User: What is the target, and where does this minibinder sit on it?

Target: MVQTNAVKENINKLINDLQKKNIRVSYIVLYGSHAKGRAGKDSDIDIAVISPDFGQNPLNDSKVVYKSIFNLDIEPNFDVKTFSLEEFEKNNHYFVKEIKRTGKKIYPSV

Starting binder: DEERERKKTAKKYLKIIFRIIENQLRKRANGKSKEERDAAYDRLERLKSQIPKNLDDDEIFALFDELLD

Predicted structure:
Amino acid sequence: MVQTNAVKENINKLINDLQKKNIRVSYIVLYGSHAKGRAGKDSDIDIAVISPDFGQNPLNDSKVVYKSIFNLDIEPNFDVKTFSLEEFEKNNHYFVKEIKRTGKKIYPSV
Amino acid sequence: DEERERKKTAKKYLKIIFRIIENQLRKRANGKSKEERDAAYDRLERLKSQIPKNLDDDEIFALFDELLD
Repeated sequence: MVQTNAVKENINKLINDLQKKNIRVSYIVLYGSHAKGRAGKDSDIDIAVISPDFGQNPLNDSKVVYKSIFNLDIEPNFDVKTFSLEEFEKNNHYFVKEIKRTGKKIYPSV
Repeated sequence: DEERERKKTAKKYLKIIFRIIENQLRKRANGKSKEERDAAYDRLERLKSQIPKNLDDDEIFALFDELLD
């Protein structure tokens, strides 16, 4: 896994801001080229954000996360996919299976 | 300068707009064939290459506000 201190700090900022908005964060999974250690300097950082508070309105789920990223002035590299906890645990979406197969859970950290 | 910052912000907004659209597209693609999903992604990529060349910054800001309201 290629993960800088800046990326970890920004992930923590995002989690904290989402929690202030009463959005619980169950997992954050890094996937794509960054998970495989092949990312270039300008590549997007692909993350999945999983919450039991997501799922009813996926458009709104995405809007809330990107609002937090924007307001925190986090570097705009994050490309975010949102999933409900149920979707993720039960593999109820085709892309969840791919994220689980190729990704690395970076939150919670052990 | 102020104009350079506005263009930087507009580019950031446009990137966010497309990422939100892509997330929704992927959600709605569940249950579709790989061919159907790939075709939808190709269309989105074509739109992403065409749209930014003709929108000024104010049009991008208005689109962002409409999407995120």

Model: It is a predicted nucleotidyltransferase from Eubacteriales. Its site combines aromatic residues (Tyr66, Phe70, Phe83, Tyr94, Phe95), an accessible strand backbone, and charges including Asp44, Asp79, Lys63 and Lys81. The binder's first helix makes most of the contacts. All structures and outcomes here are computed; no binder has been made or assayed.

User: After R37S, how well does it bind?

Model: Less well, the prediction suggests. Arg37, in the binder's second helix, rests against target Tyr94. Serine, probably too short to reach, makes no lasting contact.

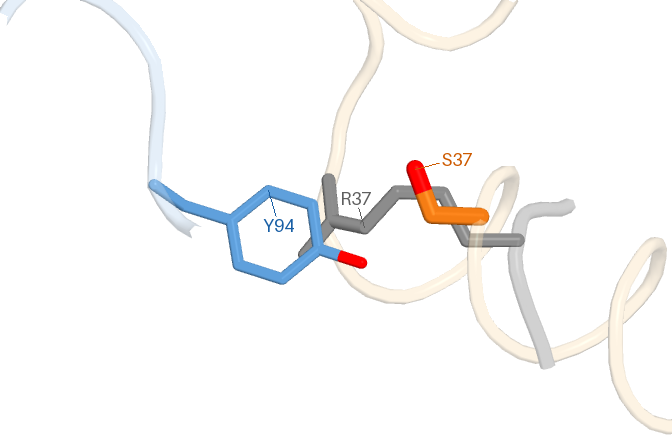
R37S beside target Tyr94, with the old side chain gray, the new orange and the target blue. Each close-up shows one of several predicted models, with close polar atoms joined by dashes; the text counts only contacts that most of the models share.

User: Is L68D tolerated without loss of affinity?

Model: No, predicted affinity falls sharply. Leu68, in the binder's third helix, lies against target Lys63. The mutant cannot be placed reliably, so lost nonpolar packing is only a possible cause.

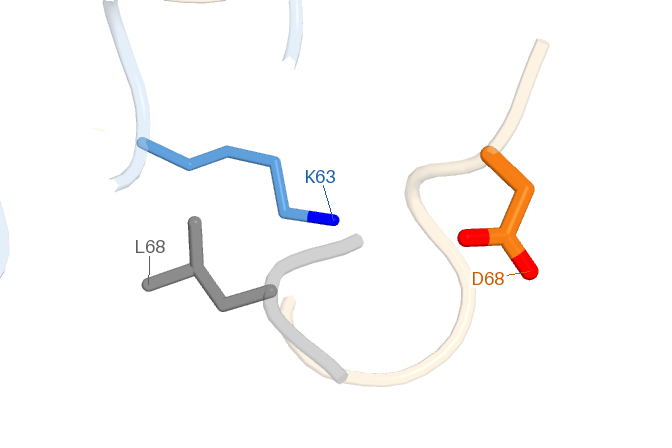
L68D near target Lys63, overlaid on the earlier design's pose.

User: How does R26M rate?

Model: Beneficial, by prediction, making this the best design so far. Arg26, in the binder's first helix, puts a positive charge beside target Lys81. Methionine presumably relieves that repulsion, still touching target Lys81 and Phe95 while adding packing against Phe83 and His93.

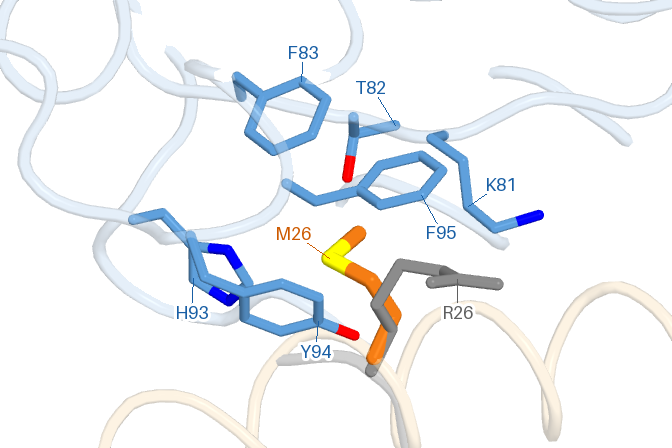
R26M among target Lys81, Phe83, His93 and Phe95.

User: With Met26 kept, how well does N30Q bind?

Model: Far less well, as modelled. The binder's loop residue Asn30 hydrogen-bonds to the target backbone at Asn92 and Tyr94. Glutamine loses the Tyr94 bond, suggesting that its extra length misplaces the amide.

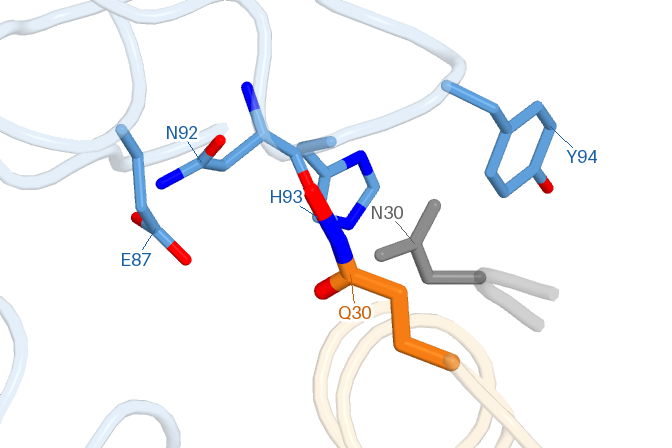
N30Q beside target Asn92, His93 and Tyr94.

User: Is M26Y tolerated?

Model: No, computed affinity drops. Tyrosine keeps contact with target Lys81 and Phe95 but no longer packs against Phe83 or His93. A rigid ring may fit here less well than flexible methionine.

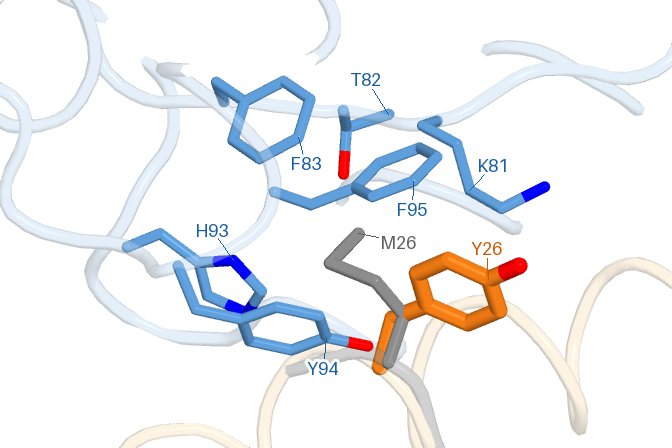
M26Y among target Lys81, Phe83, His93 and Phe95.

User: How would you rate R37Y?

Model: It is expected to be harmful. The side chain switches from target Tyr94 to Phe95. Binder Lys34 now meets Tyr94, but binder Met26, Ala29 and Asn30 each lose a contact with that target loop, which may outweigh the gain.

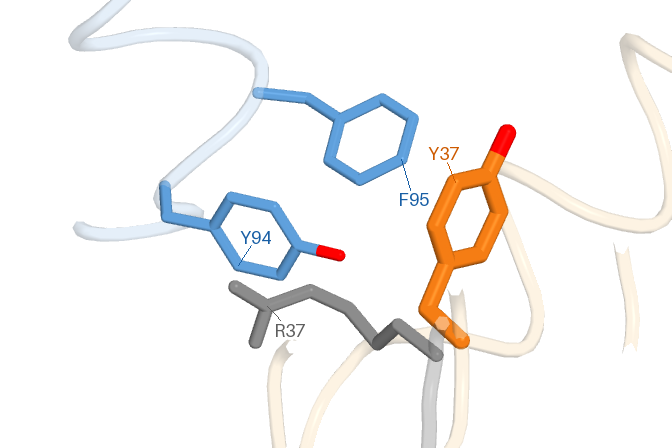
R37Y beside target Tyr94 and Phe95.

User: How is binding after R19E?

Model: Much weaker, in the prediction. Arg19, in the binder's first helix, forms a salt bridge with target Asp44 and a hydrogen bond to the Phe78 backbone. Glutamate loses both and brings a negative charge beside target Asp79, probably causing repulsion.

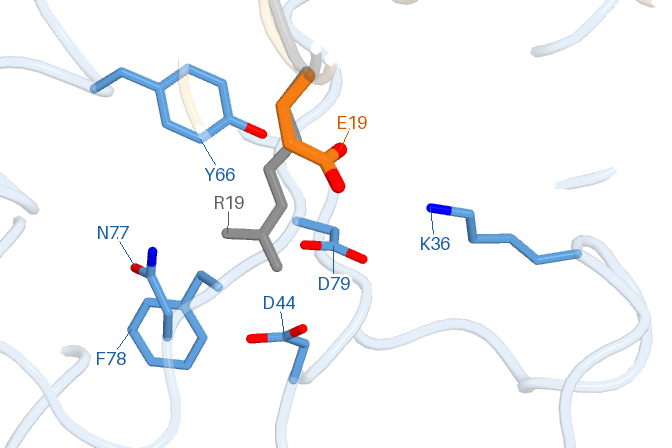
R19E near target Asp44, Phe78 and Asp79.

User: Does affinity survive M26Q/L67F?

Model: No, a loss is predicted. Glutamine gives up methionine's packing against target Phe83 and His93, while phenylalanine, in the third helix, adds packing against target Lys63. Binder Lys12 also loses its salt bridge to target Asp73. Neither mutation can be blamed alone.

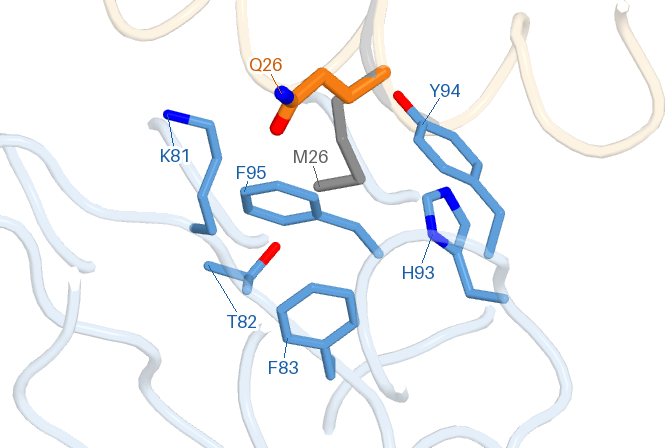
M26Q among target Lys81, Phe83, His93 and Phe95.

User: What is the verdict on K27R/R37P?

Model: Very harmful, as computed. Binder Lys27, in the first helix, pairs with target Glu87, and binder Arg37 touches target Tyr94; the mutant has no dependable placement. Proline might disrupt the second helix, but the two effects are not separated.

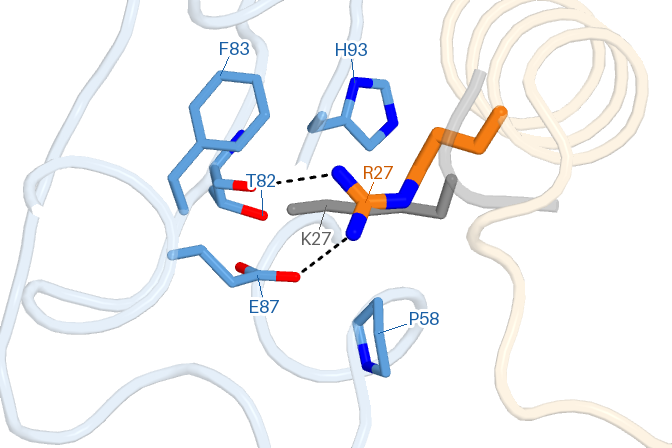
K27R near target Pro58, Thr82 and Glu87.

User: How well does the F64Y mutant bind?

Model: About as well as before, by prediction, so it is not kept. Phe64, in the binder's third helix, leans on target Phe70, whereas tyrosine only grazes it. That contact may contribute little.

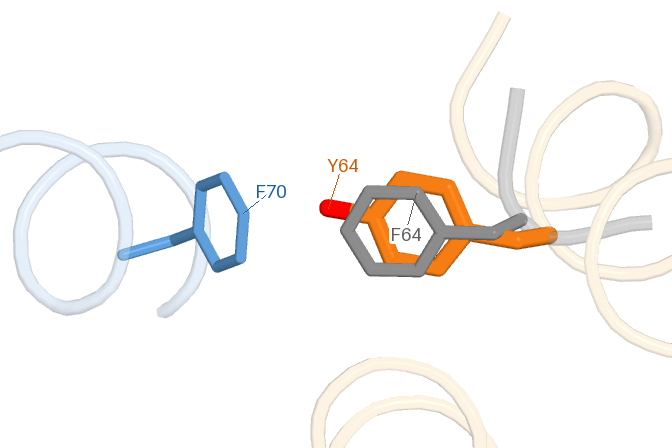
F64Y beside target Phe70.

User: Is I20Y/L67E tolerated?

Model: No, modelled affinity drops steeply. Binder Ile20, in the first helix, nestles against target Ser62, Lys63 and Tyr66, and the backbone of binder Leu67 bonds to that lysine. No trustworthy arrangement emerges for the mutant. Crowding by tyrosine or the new charge could be responsible.

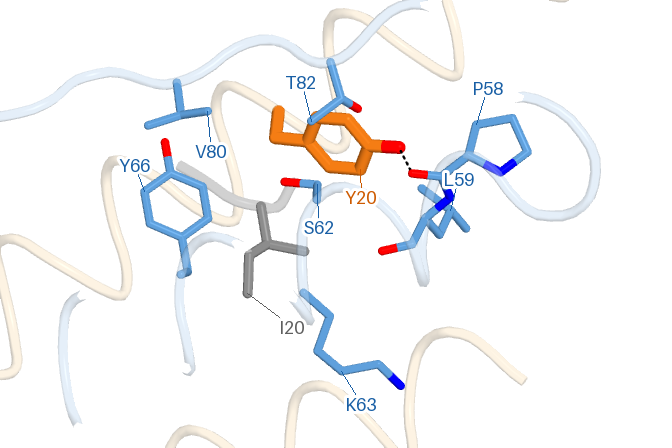
I20Y among target Ser62, Lys63 and Tyr66.

User: How does K27H rate?

Model: Beneficial in the prediction, so it joins Met26 in the best design so far. Histidine gives up the salt bridge to target Glu87 but adds packing against Phe83, keeping the Pro58 contact and Thr82 backbone bond. Binder Asn23 gains a bond to the target's Pro58 backbone. Fit may matter more than charge here.

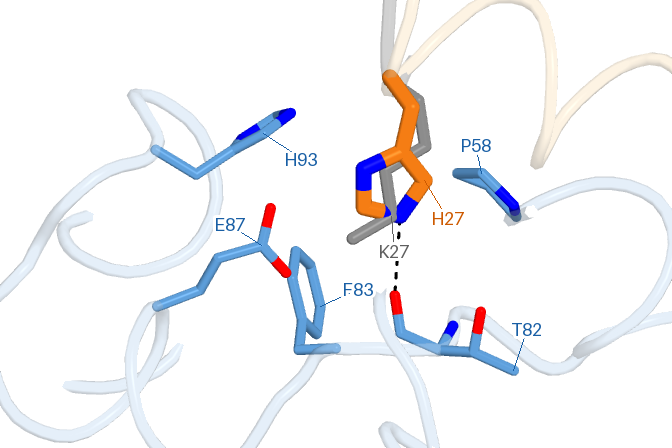
K27H among target Pro58, Thr82, Phe83 and Glu87.

User: How is binding after Q24W?

Model: It is expected to be about the same, so the binder keeps Gln24 in its first helix. Tryptophan still touches target Leu59 but loses glutamine's hydrogen bond to its backbone, which seems dispensable.

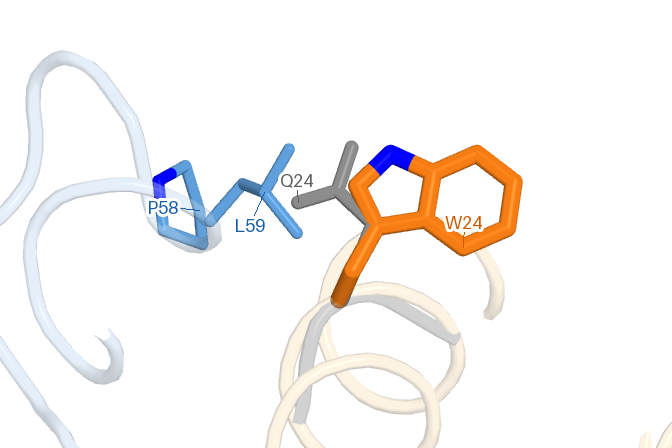
Q24W beside target Pro58 and Leu59.

User: Is R19Q tolerated?

Model: Yes, with predicted affinity about unchanged, and Arg19 stays. Glutamine trades the salt bridge and backbone bond for hydrogen bonds to target Asp44 and Asn77, still lying against Tyr66 and Asp79. A positive charge appears unnecessary.

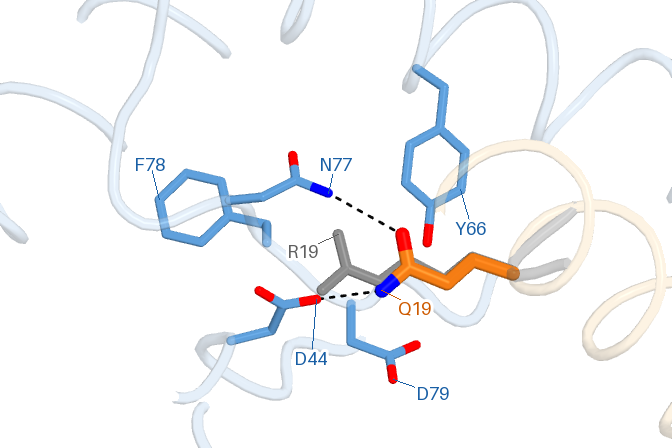
R19Q near target Asp44, Tyr66, Asn77 and Asp79.

User: How would you rate Q24T?

Model: Neutral, as modelled, and not carried forward. Threonine loses the backbone bond and only brushes target Pro58 and Leu59, again suggesting a permissive position.

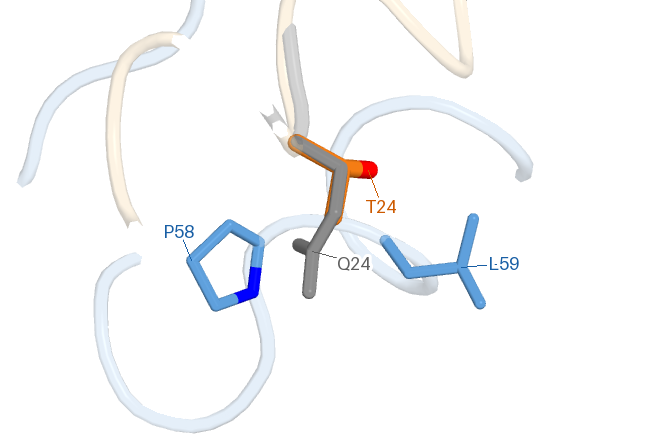
Q24T beside target Pro58 and Leu59.

User: After H27R, how well does it bind?

Model: Less well, by prediction. Arginine restores the salt bridge to target Glu87 but loses the Phe83 packing, and binder Asn23 loses its bond to target Pro58. As with lysine, the charge pair seems a poor substitute.

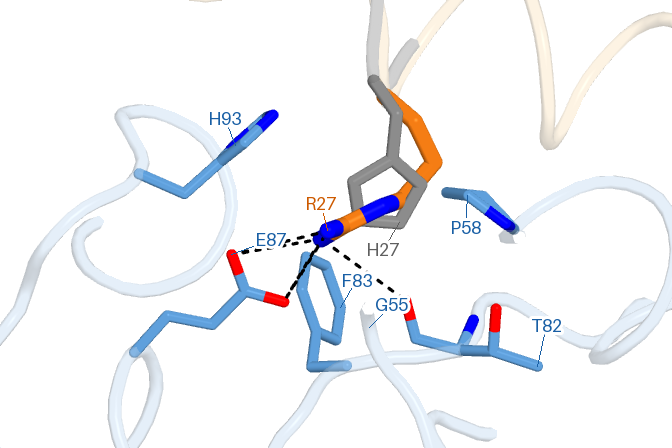
H27R among target Pro58, Phe83 and Glu87.

User: Is R19H/L68M tolerated?

Model: Yes, and computed affinity even improves, making this the best design so far. Histidine replaces the salt bridge to target Asp44 with a hydrogen bond and stays against Tyr66 and Asp79. Where leucine touches target Lys63, methionine meets Tyr66 and Lys67, its backbone bonding to the latter. Either mutation, or both, could supply the gain.

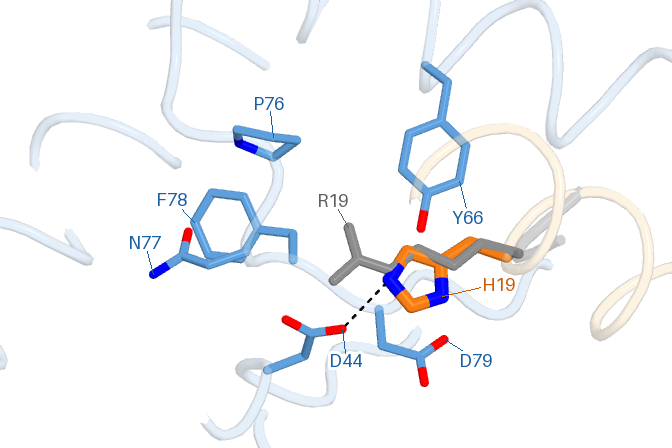
R19H near target Asp44, Tyr66 and Asp79.

User: On that design, how does L67D rate?

Model: Very harmful, the prediction says. The backbone bond to target Lys63 persists, so the contacts do not explain it. Aspartate might destabilize the binder's third helix.

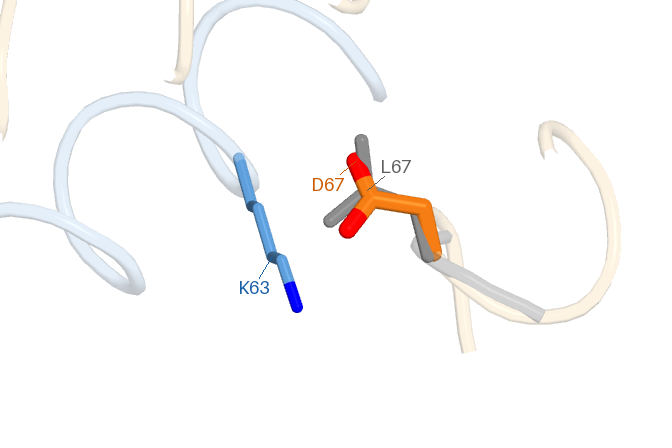
L67D beside target Lys63.

User: How well does N23T/M68I bind?

Model: Less well, as modelled. Asn23, in the binder's first helix, hydrogen-bonds to target Thr82 and the backbones of Pro58 and Thr82; threonine bonds to the target's Val80 backbone instead. Isoleucine still touches target Lys67 but loses the bond to it and the Tyr66 contact. Either change could account for the drop.

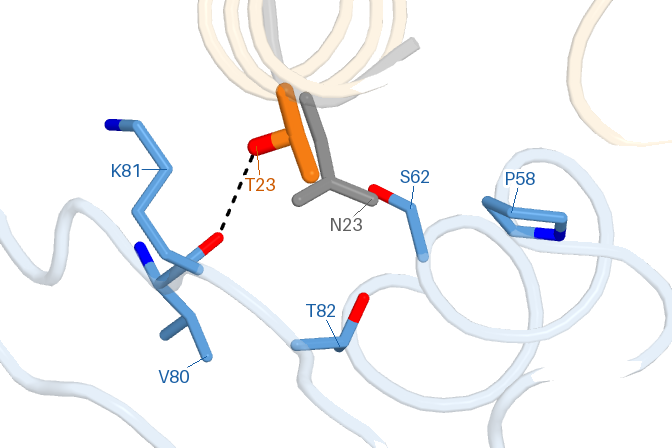
N23T near target Pro58, Val80 and Thr82.

User: Which design is best overall?

Model: The one carrying R19H/R26M/K27H/L68M, predicted to bind far better than the start, with a confidently modelled interface.

Final binder: DEERERKKTAKKYLKIIFHIIENQLMHRANGKSKEERDAAYDRLERLKSQIPKNLDDDEIFALFDELMD

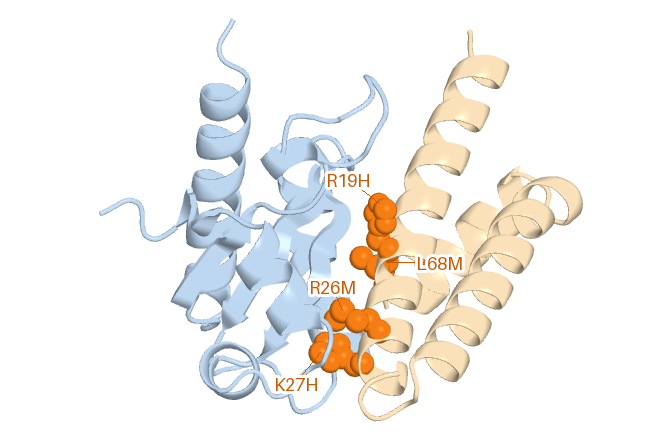
The final complex, with the target pale blue, the binder pale orange and changed side chains as orange spheres.

User: What does this target want from a binder?

Model: The predictions favor a first helix that combines close packing with hydrogen bonds. That means flexible, nonpolar Met26 beside target Lys81 and Phe83, a compact ring at binder position 27, and a hydrogen-bond donor at 19 facing target Asp44. Binder Ile20 and Asn23 look worth keeping, though neither is changed alone.

Elsewhere on the binder, they favor the short amide of Asn30 and the long Arg37 against the target's Tyr94 loop, plus nonpolar side chains at 67 and 68. Binder position 24 accepts quite different residues, and 64 accepts tyrosine.

They disfavor acidic residues at binder positions 19, 67 and 68, arginine or tyrosine at 26, long basic side chains at 27, glutamine at 30, and serine or tyrosine at 37.